Scientist: An arginine stands out at this site, ringed by antibody side chains. It belongs to our target, a Salmonella protein called Regulator, possibly just one domain of it.

Target sequence: MGESIITNIISIIRERQSADNAPVKIRDIADAAGLSIYQVRSYLEQLRAVGVLEKVNAGKGAPGLWRLL

Starting antibody Fv: VH: EVQLVQSGAEVKKPGASVKVSCKASGYTSNEYVIHWVRQAPGQGLEWIGGILPILDITYYRRKFQGRVTMTADTSTSTVYMELSSLRSEDTAVYYCARQEIQLSSEFRGIVYWGQGTLVTVSS VL: DVQVTQSPSSLSASVGDRVTITCRSSQSLSDDDDYYYLSWYLHKPGKAPQLLIYDVSNRASGVPDRFSGSGSGTDFTLTISSLQPEDFATYYCLQKYANTRTFGQGTKVEIK

Structure prediction before any mutation:
């Protein structure tokens, strides 16, 4: 039984967030998940839309920082 | 394509609890949020909270914290909302509503709604 | 908790009228400068609510193009360009902030 991509992404964010209580860079999520930044962004945006995540210090062109709500 | 069928109307006394079910049929996936929304007589819609079963996450509006519990049985595609310590102002129609988690940005609103469950709290 | 206020609370209109409903929040709805999670719903007695507009301005599937949404920051608008008989209903905006959602108090659109 494989773990879903959504579950894996959330586990990565939980672990990193608990280590230093800081928002997690999209690059770090992508590297840990073994996914492209494009793929990870799509999942993160859907999780943001449903209220699981928030995007922190977002801006045009800036790297996304992500945090569990 | 997705239909949500809720359990039937309930009549309760103050201080009791009620548990409303919401069963999905049709195409279903594990990647969704179920929201619970109510409307008391003469009032507007009120969001109570939501559950995301695949991540074991619940969110409750502060006003309901401590009185509401949402659970899921993914084997039967059913979600439950239990509201305890009922008061007369809890009389309302309770809706479950389903929001899909989709990779495309086609819909981010709450699309599928149950038929509603009337809960009446009276002495 | 974010407060969300709709204006007006009710209105009377005739078929063919242009109707404008506003939704104002006590705080900006975006956790990102460019994106707002605000939606509009239609609700008739005895029926479930129906999604009209998501993400401020996108019509849901099957919603006629007479419905449009706009806005940013704390101020959002639903416009019905030419009111039809089936449009007499109560309209709600729904804003997402963090992991919670708040409905406006509703706007009842009645036949004049």
């Amino acid at each position: 039984m494989g773990e879903s991509i959504i579950t894996n992404i959330i586990s990565i964010i939980r672990e990193r967030q608990s280590a230093d209580n800081a928002p997690v860079k999209i690059r770090d999520i992508a590297d840990a998940a073994g996914l492209s930044i494009y793929q990870v962004r799509s999942y993160l945006e859907q999780l943001r839309a449903v209220g699981v995540l928030e995007k922190v210090n977002a801006g045009k062109g800036a790297p996304g920082l992500w945090r569990l709500l | 394509e997705v239909q949500l069928v809720q359990s039937g109307a309930e009549v309760k006394k103050p201080g009791a609890s009620v548990k409303v079910s919401c069963k999905a049929s049709g195409y279903t996936s594990n990647e969704y949020v179920i929201h619970w929304v109510r409307q008391a007589p003469g009032q507007g819609l009120e969001w109570i909270g939501g559950i995301l079963p695949i991540l074991d996450i619940t969110y409750y509006r502060r006003k309901f914290q401590g009185r509401v519990t949402m659970t899921a049985d993914t084997s039967t595609s059913t979600v439950y909302m239990e509201l305890s310590s009922l008061r007369s102002e809890d009389t309302a129609v309770y809706y479950c509503a389903r929001q899909e988690i989709q990779l495309s940005s086609e819909f981010r609103g709450i699309v599928y709604w149950g038929q509603g469950t009337l809960v009446t709290v009276s002495s | 908790d974010v407060q969300v206020t709709q204006s007006p609370s009710s209105l009377s209109a005739s078929v063919g009228d242009r109707v404008t409903i506003t939704c104002r929040s006590s705080q900006s709805l975006s956790d990102d400068d460019d994106y707002y999670y605000l939606s509009w719903y239609l609700h008739k007695p005895g029926k479930a609510p129906q999604l009209l507009i998501y993400d401020v301005s996108n019509r849901a599937s099957g919603v006629p193009d007479r419905f449009s949404g706009s806005g940013s920051g704390t101020d959002f608008t639903l416009t019905i360009s030419s009111l039809q008989p089936e449009d007499f209903a109560t309209y709600y905006c729904l804003q997402k902030y963090a992991n919670t959602r708040t409905f406006g108090q509703g706007t009842k659109v009645e036949i004049k």

Colleague: That is Arg48. Numbering is sequential along each chain; binder residues carry VH or VL, and unprefixed residues are the target's. All structures and binding effects here are computed, not measured.

Scientist: VL Arg101 hydrogen-bonds to the Ala49 backbone, while VH Ile34 and VH Glu100 make no steady contact. Is binding up, down or flat after VH Ile34 to Met, VH Glu100 to Asp and VL Arg101 to Gln?

Colleague: Down, in the prediction, with no reliable bound arrangement. Losing the hydrogen bond may contribute, but the substitutions can't be judged separately.

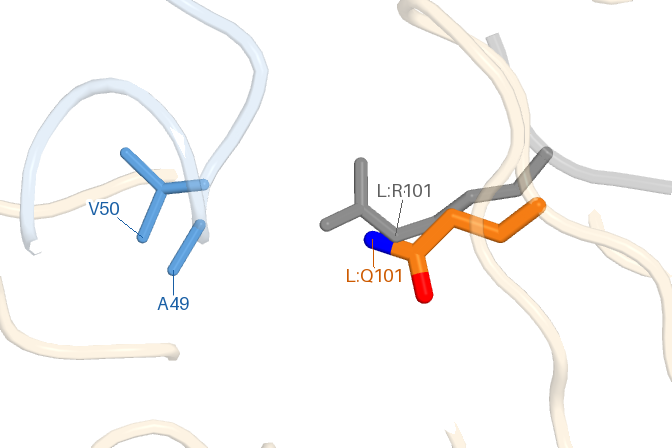
VL Arg101 to Gln beside Ala49 and Val50, with the old side chain gray, the new one orange and target residues blue. The close-ups each come from a single predicted structure, whose polar contacts are dashed; the discussion ignores those that don't recur across predictions.

Scientist: How would VL Arg101 to Leu alone, at that same Ala49 contact, change engagement?

Colleague: It weakens predicted engagement, and the placement is again uncertain. Leucine's side chain can't donate a hydrogen bond, which probably matters in this setting. The starting design remains the current lead.

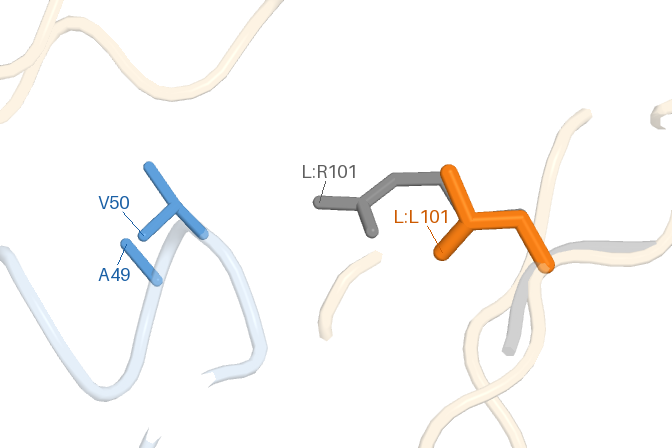
VL Arg101 to Leu, laid onto the earlier pose beside Ala49 and Val50.

Scientist: VH Leu55 rests against Ile6, Thr7, Ile10 and Val52, and VH Ser104 has a backbone hydrogen bond with Gln46. If the binder carried VH Leu55 to Val and VH Ser104 to Tyr, plus VL Arg101 to Leu, would binding get stronger?

Colleague: Yes, it is predicted to, and this variant becomes the current lead. VH Val55 keeps Thr7 and Ile10 and adds a backbone hydrogen bond with Arg14. VH Tyr104 lies against Tyr38 and Gln39, with a backbone hydrogen bond to Ser42. VL Leu101 only grazes Val50.

Elsewhere, VH Leu52 and VH Ile57 reach Val52, VH Tyr59 bonds to the Val50 backbone, and VH Ile101 leaves Val50. Since the VL substitution hurts alone, the VH pair probably supplies the gain, perhaps by covering more helical surface.

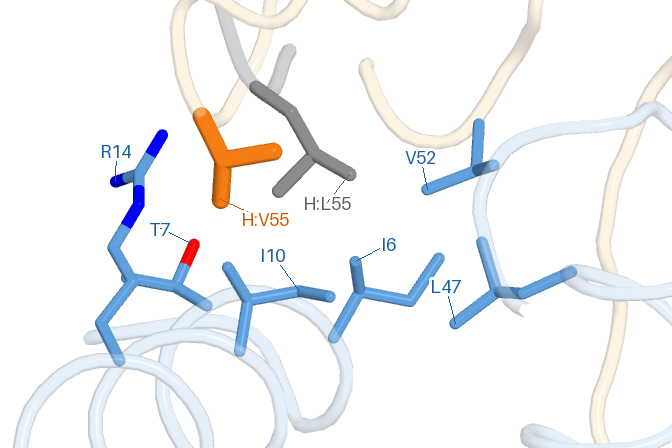
VH Leu55 to Val among Ile6, Thr7, Ile10, Arg14 and Val52.

Scientist: VH Ile101 now nestles among Ile6, Tyr43, Gln46 and Leu47. So if I introduce VH Ile101 to Thr, does binding go down?

Colleague: Yes, predicted binding drops sharply, and no dependable complex emerges. Threonine is smaller and polar, so it probably fills this largely hydrophobic patch poorly.

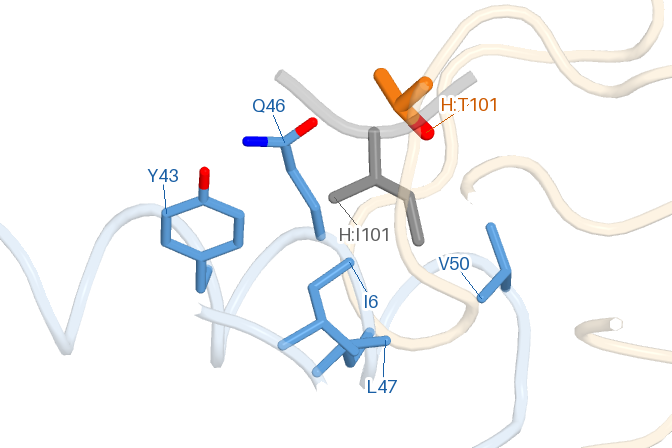
VH Ile101 to Thr, laid onto the earlier pose among Ile6, Tyr43, Gln46 and Leu47.

Scientist: VL Ala60 has no lasting contact with the target. Up, down or flat after VL Ala60 to Leu?

Colleague: Up, as computed, so it joins the current lead. The leucine makes no steady contact either. VH Ser105 loses a backbone hydrogen bond with Gln46, VH Phe107 leaves Ala49, and VL Asp33 no longer sits near the like-charged Glu45. That might ease repulsion, but the contacts don't really explain the gain.

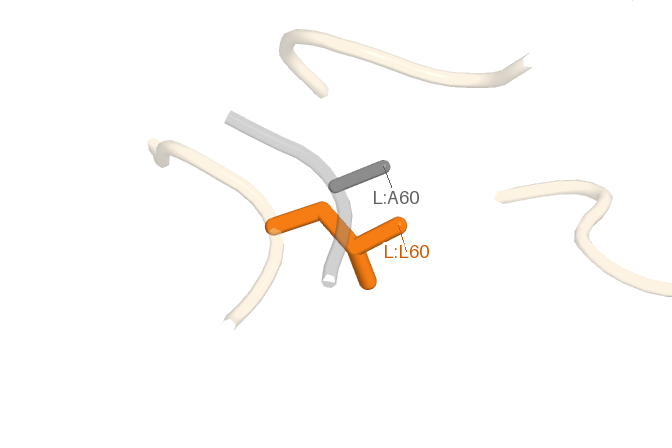
VL Ala60 to Leu, with no target residue close enough to draw.

Scientist: VH Tyr59 bonds to the Val50 backbone and covers Val50, Gly51 and Val52. VH Leu103 touches Gln39 and Tyr43, and VL Asp32 brushes Asn57. How would VH Tyr59 to Arg, VH Leu103 to Ile and VL Asp32 to Pro change engagement?

Colleague: They greatly weaken modelled engagement. VH Arg59 and VL Pro32 hold no steady contact, VH Ile103 keeps only Tyr43, and VH Val55 loses its bond with Arg14. Removing the aromatic ring from a nonpolar surface is one plausible cause.

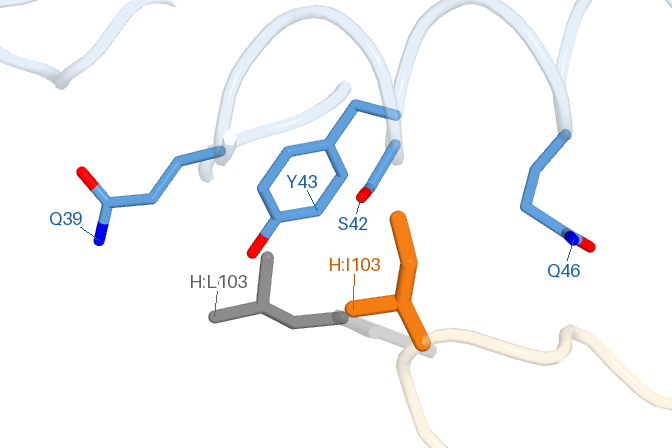
VH Leu103 to Ile near Gln39, Ser42, Tyr43 and Gln46.

Scientist: VH Arg108 skims Glu45, Gln46 and Ala49, with VH Ile101 in its patch and VL Asp32 by Asn57. With VH Ile101 to Glu, VH Arg108 to Lys and VL Asp32 to Glu, would binding get stronger?

Colleague: No, it is expected to weaken greatly, with no trustworthy placement. The other substitutions preserve charge, so I suspect the cost of burying a carboxylate beside Ile6 and Leu47.

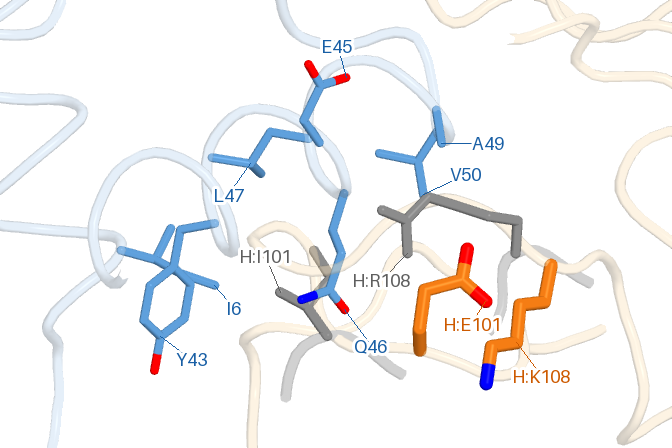
VH Ile101 to Glu and VH Arg108 to Lys, laid onto the earlier pose near Ile6, Tyr43, Glu45, Gln46 and Leu47.

Scientist: VH Glu31 leans on Ile6, and VH Val55 meets Thr7, Ile10 and Arg14. If I introduce VH Glu31 to Tyr and VH Val55 to Asp, with VH Ile101 to Met in the hydrophobic patch, does binding go down?

Colleague: Yes, steeply in the prediction, and the new contacts can't be assigned. Aspartate may suit Ile10 badly, and methionine may miss isoleucine's shape, but neither effect is isolated.

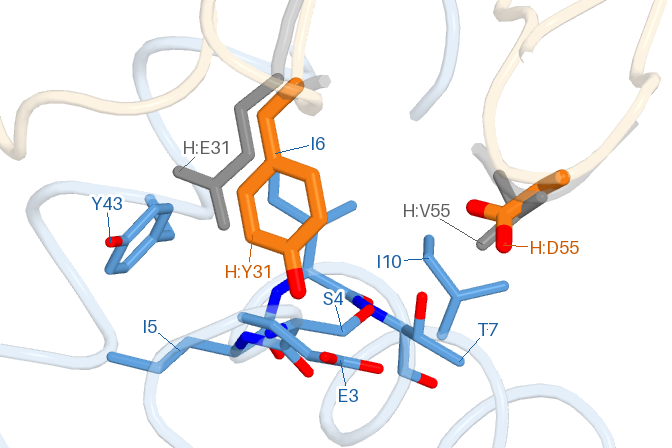
VH Glu31 to Tyr and VH Val55 to Asp, laid onto the earlier pose near Ser4, Ile6, Thr7 and Ile10.

Scientist: VH His35 grazes Val50, and VL Asn99 rests on Leu69. Up, down or flat after VH His35 to Asn, VL Asn99 to Gly and, in that same patch, VH Ile101 to Val?

Colleague: Far down, as modelled, without a settled arrangement. Every replacement of VH Ile101 so far accompanies a large loss, suggesting that size and shape both matter, though only threonine appears alone.

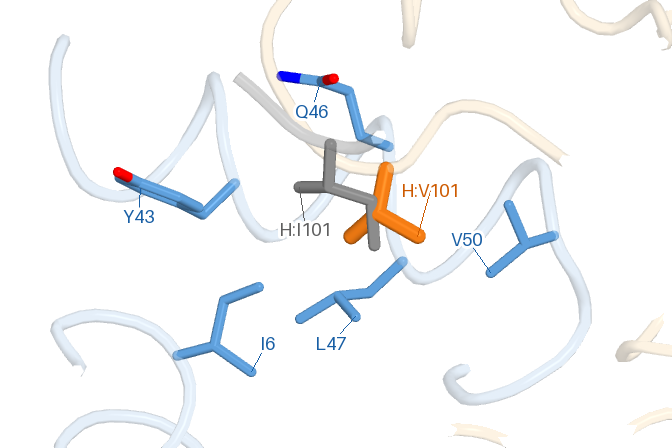
VH Ile101 to Val, laid onto the earlier pose among Ile6, Tyr43, Gln46 and Leu47.

Scientist: VL Asp33 forms salt bridges with Arg48 and Lys55. VL Ala98 lightly touches Gly51 and Leu69, as VL Leu101 does Val50. How would VL Asp33 to Leu, VL Ala98 to Asp and VL Leu101 to Ile change engagement?

Colleague: Predicted engagement becomes much weaker. None of the new residues holds a contact, and VL Tyr37 loses its hydrogen bond to Arg48, although VH Phe107 regains Ala49. Depriving the basic pair of its acidic partner probably contributes.

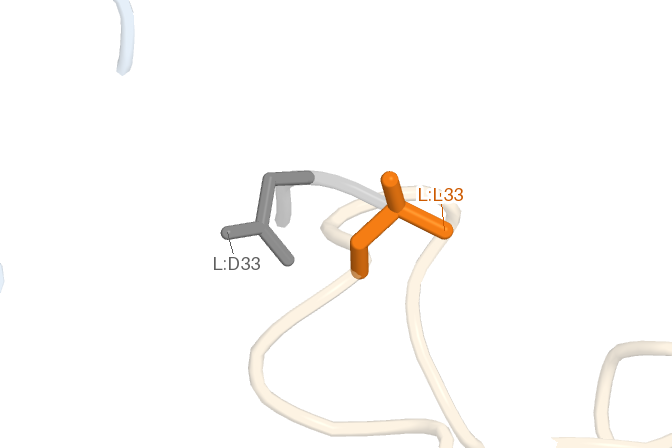
VL Asp33 to Leu, with the old binder laid onto the new pose and no target residue near enough to draw.

Scientist: VH Ile57 touches Val52, and VH Arg108 still skims Glu45, Gln46 and Ala49. VL Lys96 meets Ala49 and bonds to the Arg48 backbone, close to that residue's positive charge. Would VH Ile57 to Gln, VH Arg108 to Trp and VL Lys96 to Tyr strengthen binding?

Colleague: No, computed binding weakens instead. VH Gln57 touches Val50 and Val52, VH Trp108 meets Glu45, and VL Tyr96 has no steady partner. The binder shifts: VH Val33 gains Gln46 and Ala49, while VH Leu52 leaves Val52 and VH Val55 leaves Thr7 and Ile10. The added bulk may displace that packing.

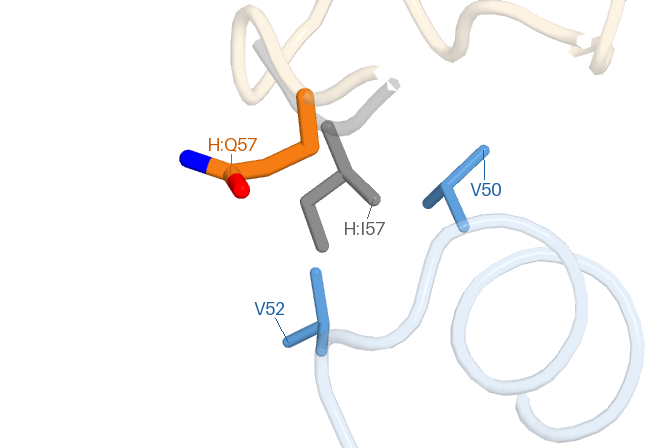
VH Ile57 to Gln beside Val50 and Val52, with the old binder laid onto the new pose.

Scientist: VH Leu52 touches Val52, VH Tyr59 spans Val50 to Val52, and VH Tyr104 meets Tyr38, Gln39 and Ser42. So with VH Leu52 to Ile, VH Tyr59 to Leu and VH Tyr104 to Phe, does binding go down?

Colleague: Yes, the predicted drop is large. VH Ile52 keeps Val52, but VH Leu59 loses both Val52 and the hydrogen bond, and VH Phe104 keeps only Tyr38. VH Gln99 leaves Val50 and VH Ile101 leaves Leu47. New hydrogen bonds from VH Glu31 and packing by VH Ile57 apparently don't compensate. The tyrosine hydroxyls may matter, though neither is removed alone.

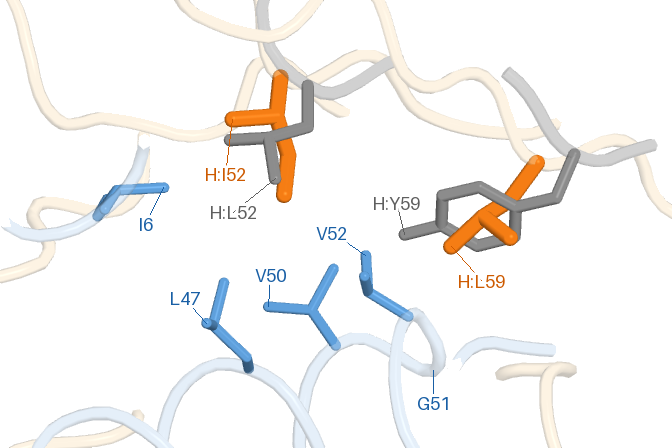
VH Tyr59 to Leu and VH Leu52 to Ile near Val50, Gly51 and Val52.

Scientist: Back at the contact with Ala49 and the Arg48 backbone: up, down or flat after VL Lys96 to Val alone?

Colleague: About flat in the prediction, so the current lead stays. Valine keeps Ala49 but loses the hydrogen bond, and VL Asp33 loses its bridge to Arg48. Less repulsion near Arg48, and new packing of VH His35 against Val50, may offset those losses.

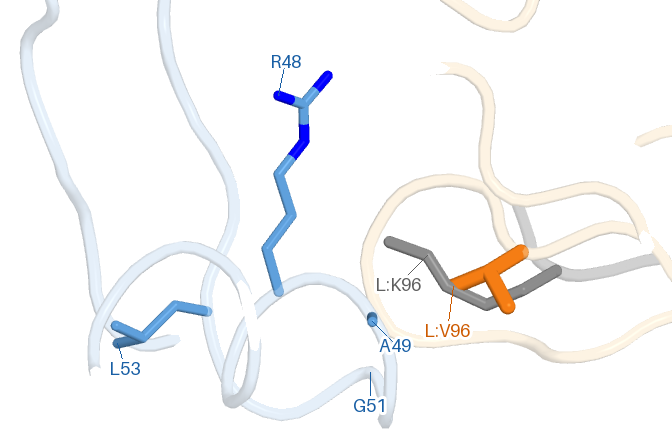
VL Lys96 to Val near Arg48, Ala49, Gly51 and Leu53.

Scientist: VL Asp32 only just reaches Asn57. How would VL Asp32 to Leu change engagement?

Colleague: It leaves modelled engagement essentially unchanged and isn't kept. Leucine settles against Asn57, while VL Asp33 comes near the like-charged Glu45. These effects may cancel, or both may be small.

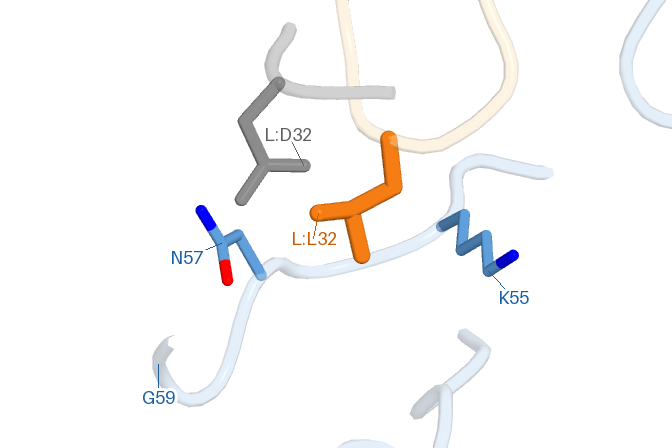
VL Asp32 to Leu near Lys55, Asn57 and Gly59.

Scientist: VH Glu31 rests on Ile6, VH Gln102 has a backbone hydrogen bond with Gln46, and VL Asp31 forms a salt bridge with Arg48. If the binder carried VH Glu31 to Asp, VH Gln102 to Arg and VL Asp31 to Tyr, would binding get stronger?

Colleague: Yes, predicted binding strengthens, making this the current lead. VH Asp31 keeps Ile6 and hydrogen-bonds to Ser4, and VH Arg102 retains the backbone bond. VL Tyr31 trades the salt bridge for packing and a hydrogen bond with Glu54, which also gains a salt bridge with VL Lys96. Removing an acid near Glu54 may help, but no single substitution can take the credit.

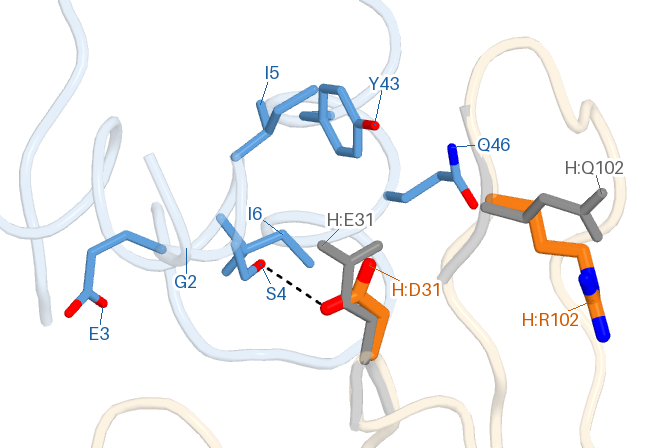
VH Glu31 to Asp and VH Gln102 to Arg near Ser4, Ile6, Tyr43 and Gln46.

Scientist: Which design comes out best overall?

Colleague: That one, predicted to be far better than the start. It carries VH Glu31 to Asp, VH Leu55 to Val, VH Gln102 to Arg, VH Ser104 to Tyr, VL Asp31 to Tyr, VL Ala60 to Leu and VL Arg101 to Leu.

Final sequence: VH: EVQLVQSGAEVKKPGASVKVSCKASGYTSNDYVIHWVRQAPGQGLEWIGGILPIVDITYYRRKFQGRVTMTADTSTSTVYMELSSLRSEDTAVYYCARQEIRLYSEFRGIVYWGQGTLVTVSS VL: DVQVTQSPSSLSASVGDRVTITCRSSQSLSYDDDYYYLSWYLHKPGKAPQLLIYDVSNRLSGVPDRFSGSGSGTDFTLTISSLQPEDFATYYCLQKYANTLTFGQGTKVEIK

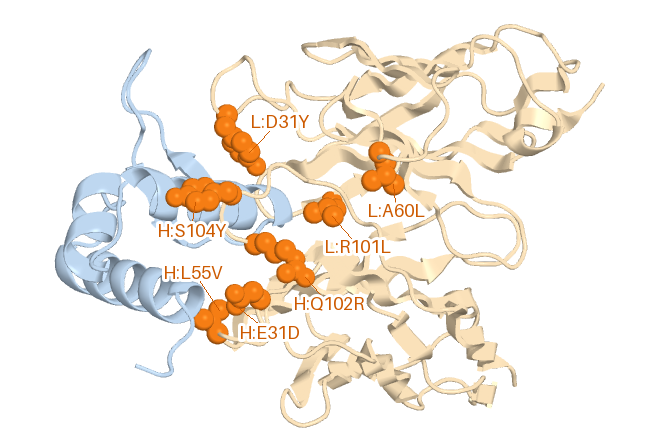
The final complex, with the target pale blue, the binder pale orange and side chains that differ from the start as orange spheres.

Scientist: So what does this target want from a binder?

Colleague: The predictions most clearly favor isoleucine at VH 101, against Ile6, Tyr43, Gln46 and Leu47. On evidence from combined substitutions, they also favor a compact nonpolar residue at VH 55 by Ile10, tyrosine at VH 59 along Val50 to Val52, and tyrosine at VH 104 by Tyr38. The charged region seems to suit an acid at VL 33 near Arg48 and Lys55, and tyrosine at VL 31 facing Glu54. VL 32 tolerates leucine, and VL 96 valine.

They argue against polar or charged replacements at the hydrophobic contacts, giving up those VH tyrosines, and crowding VH 108 and VL 96 with large rings together.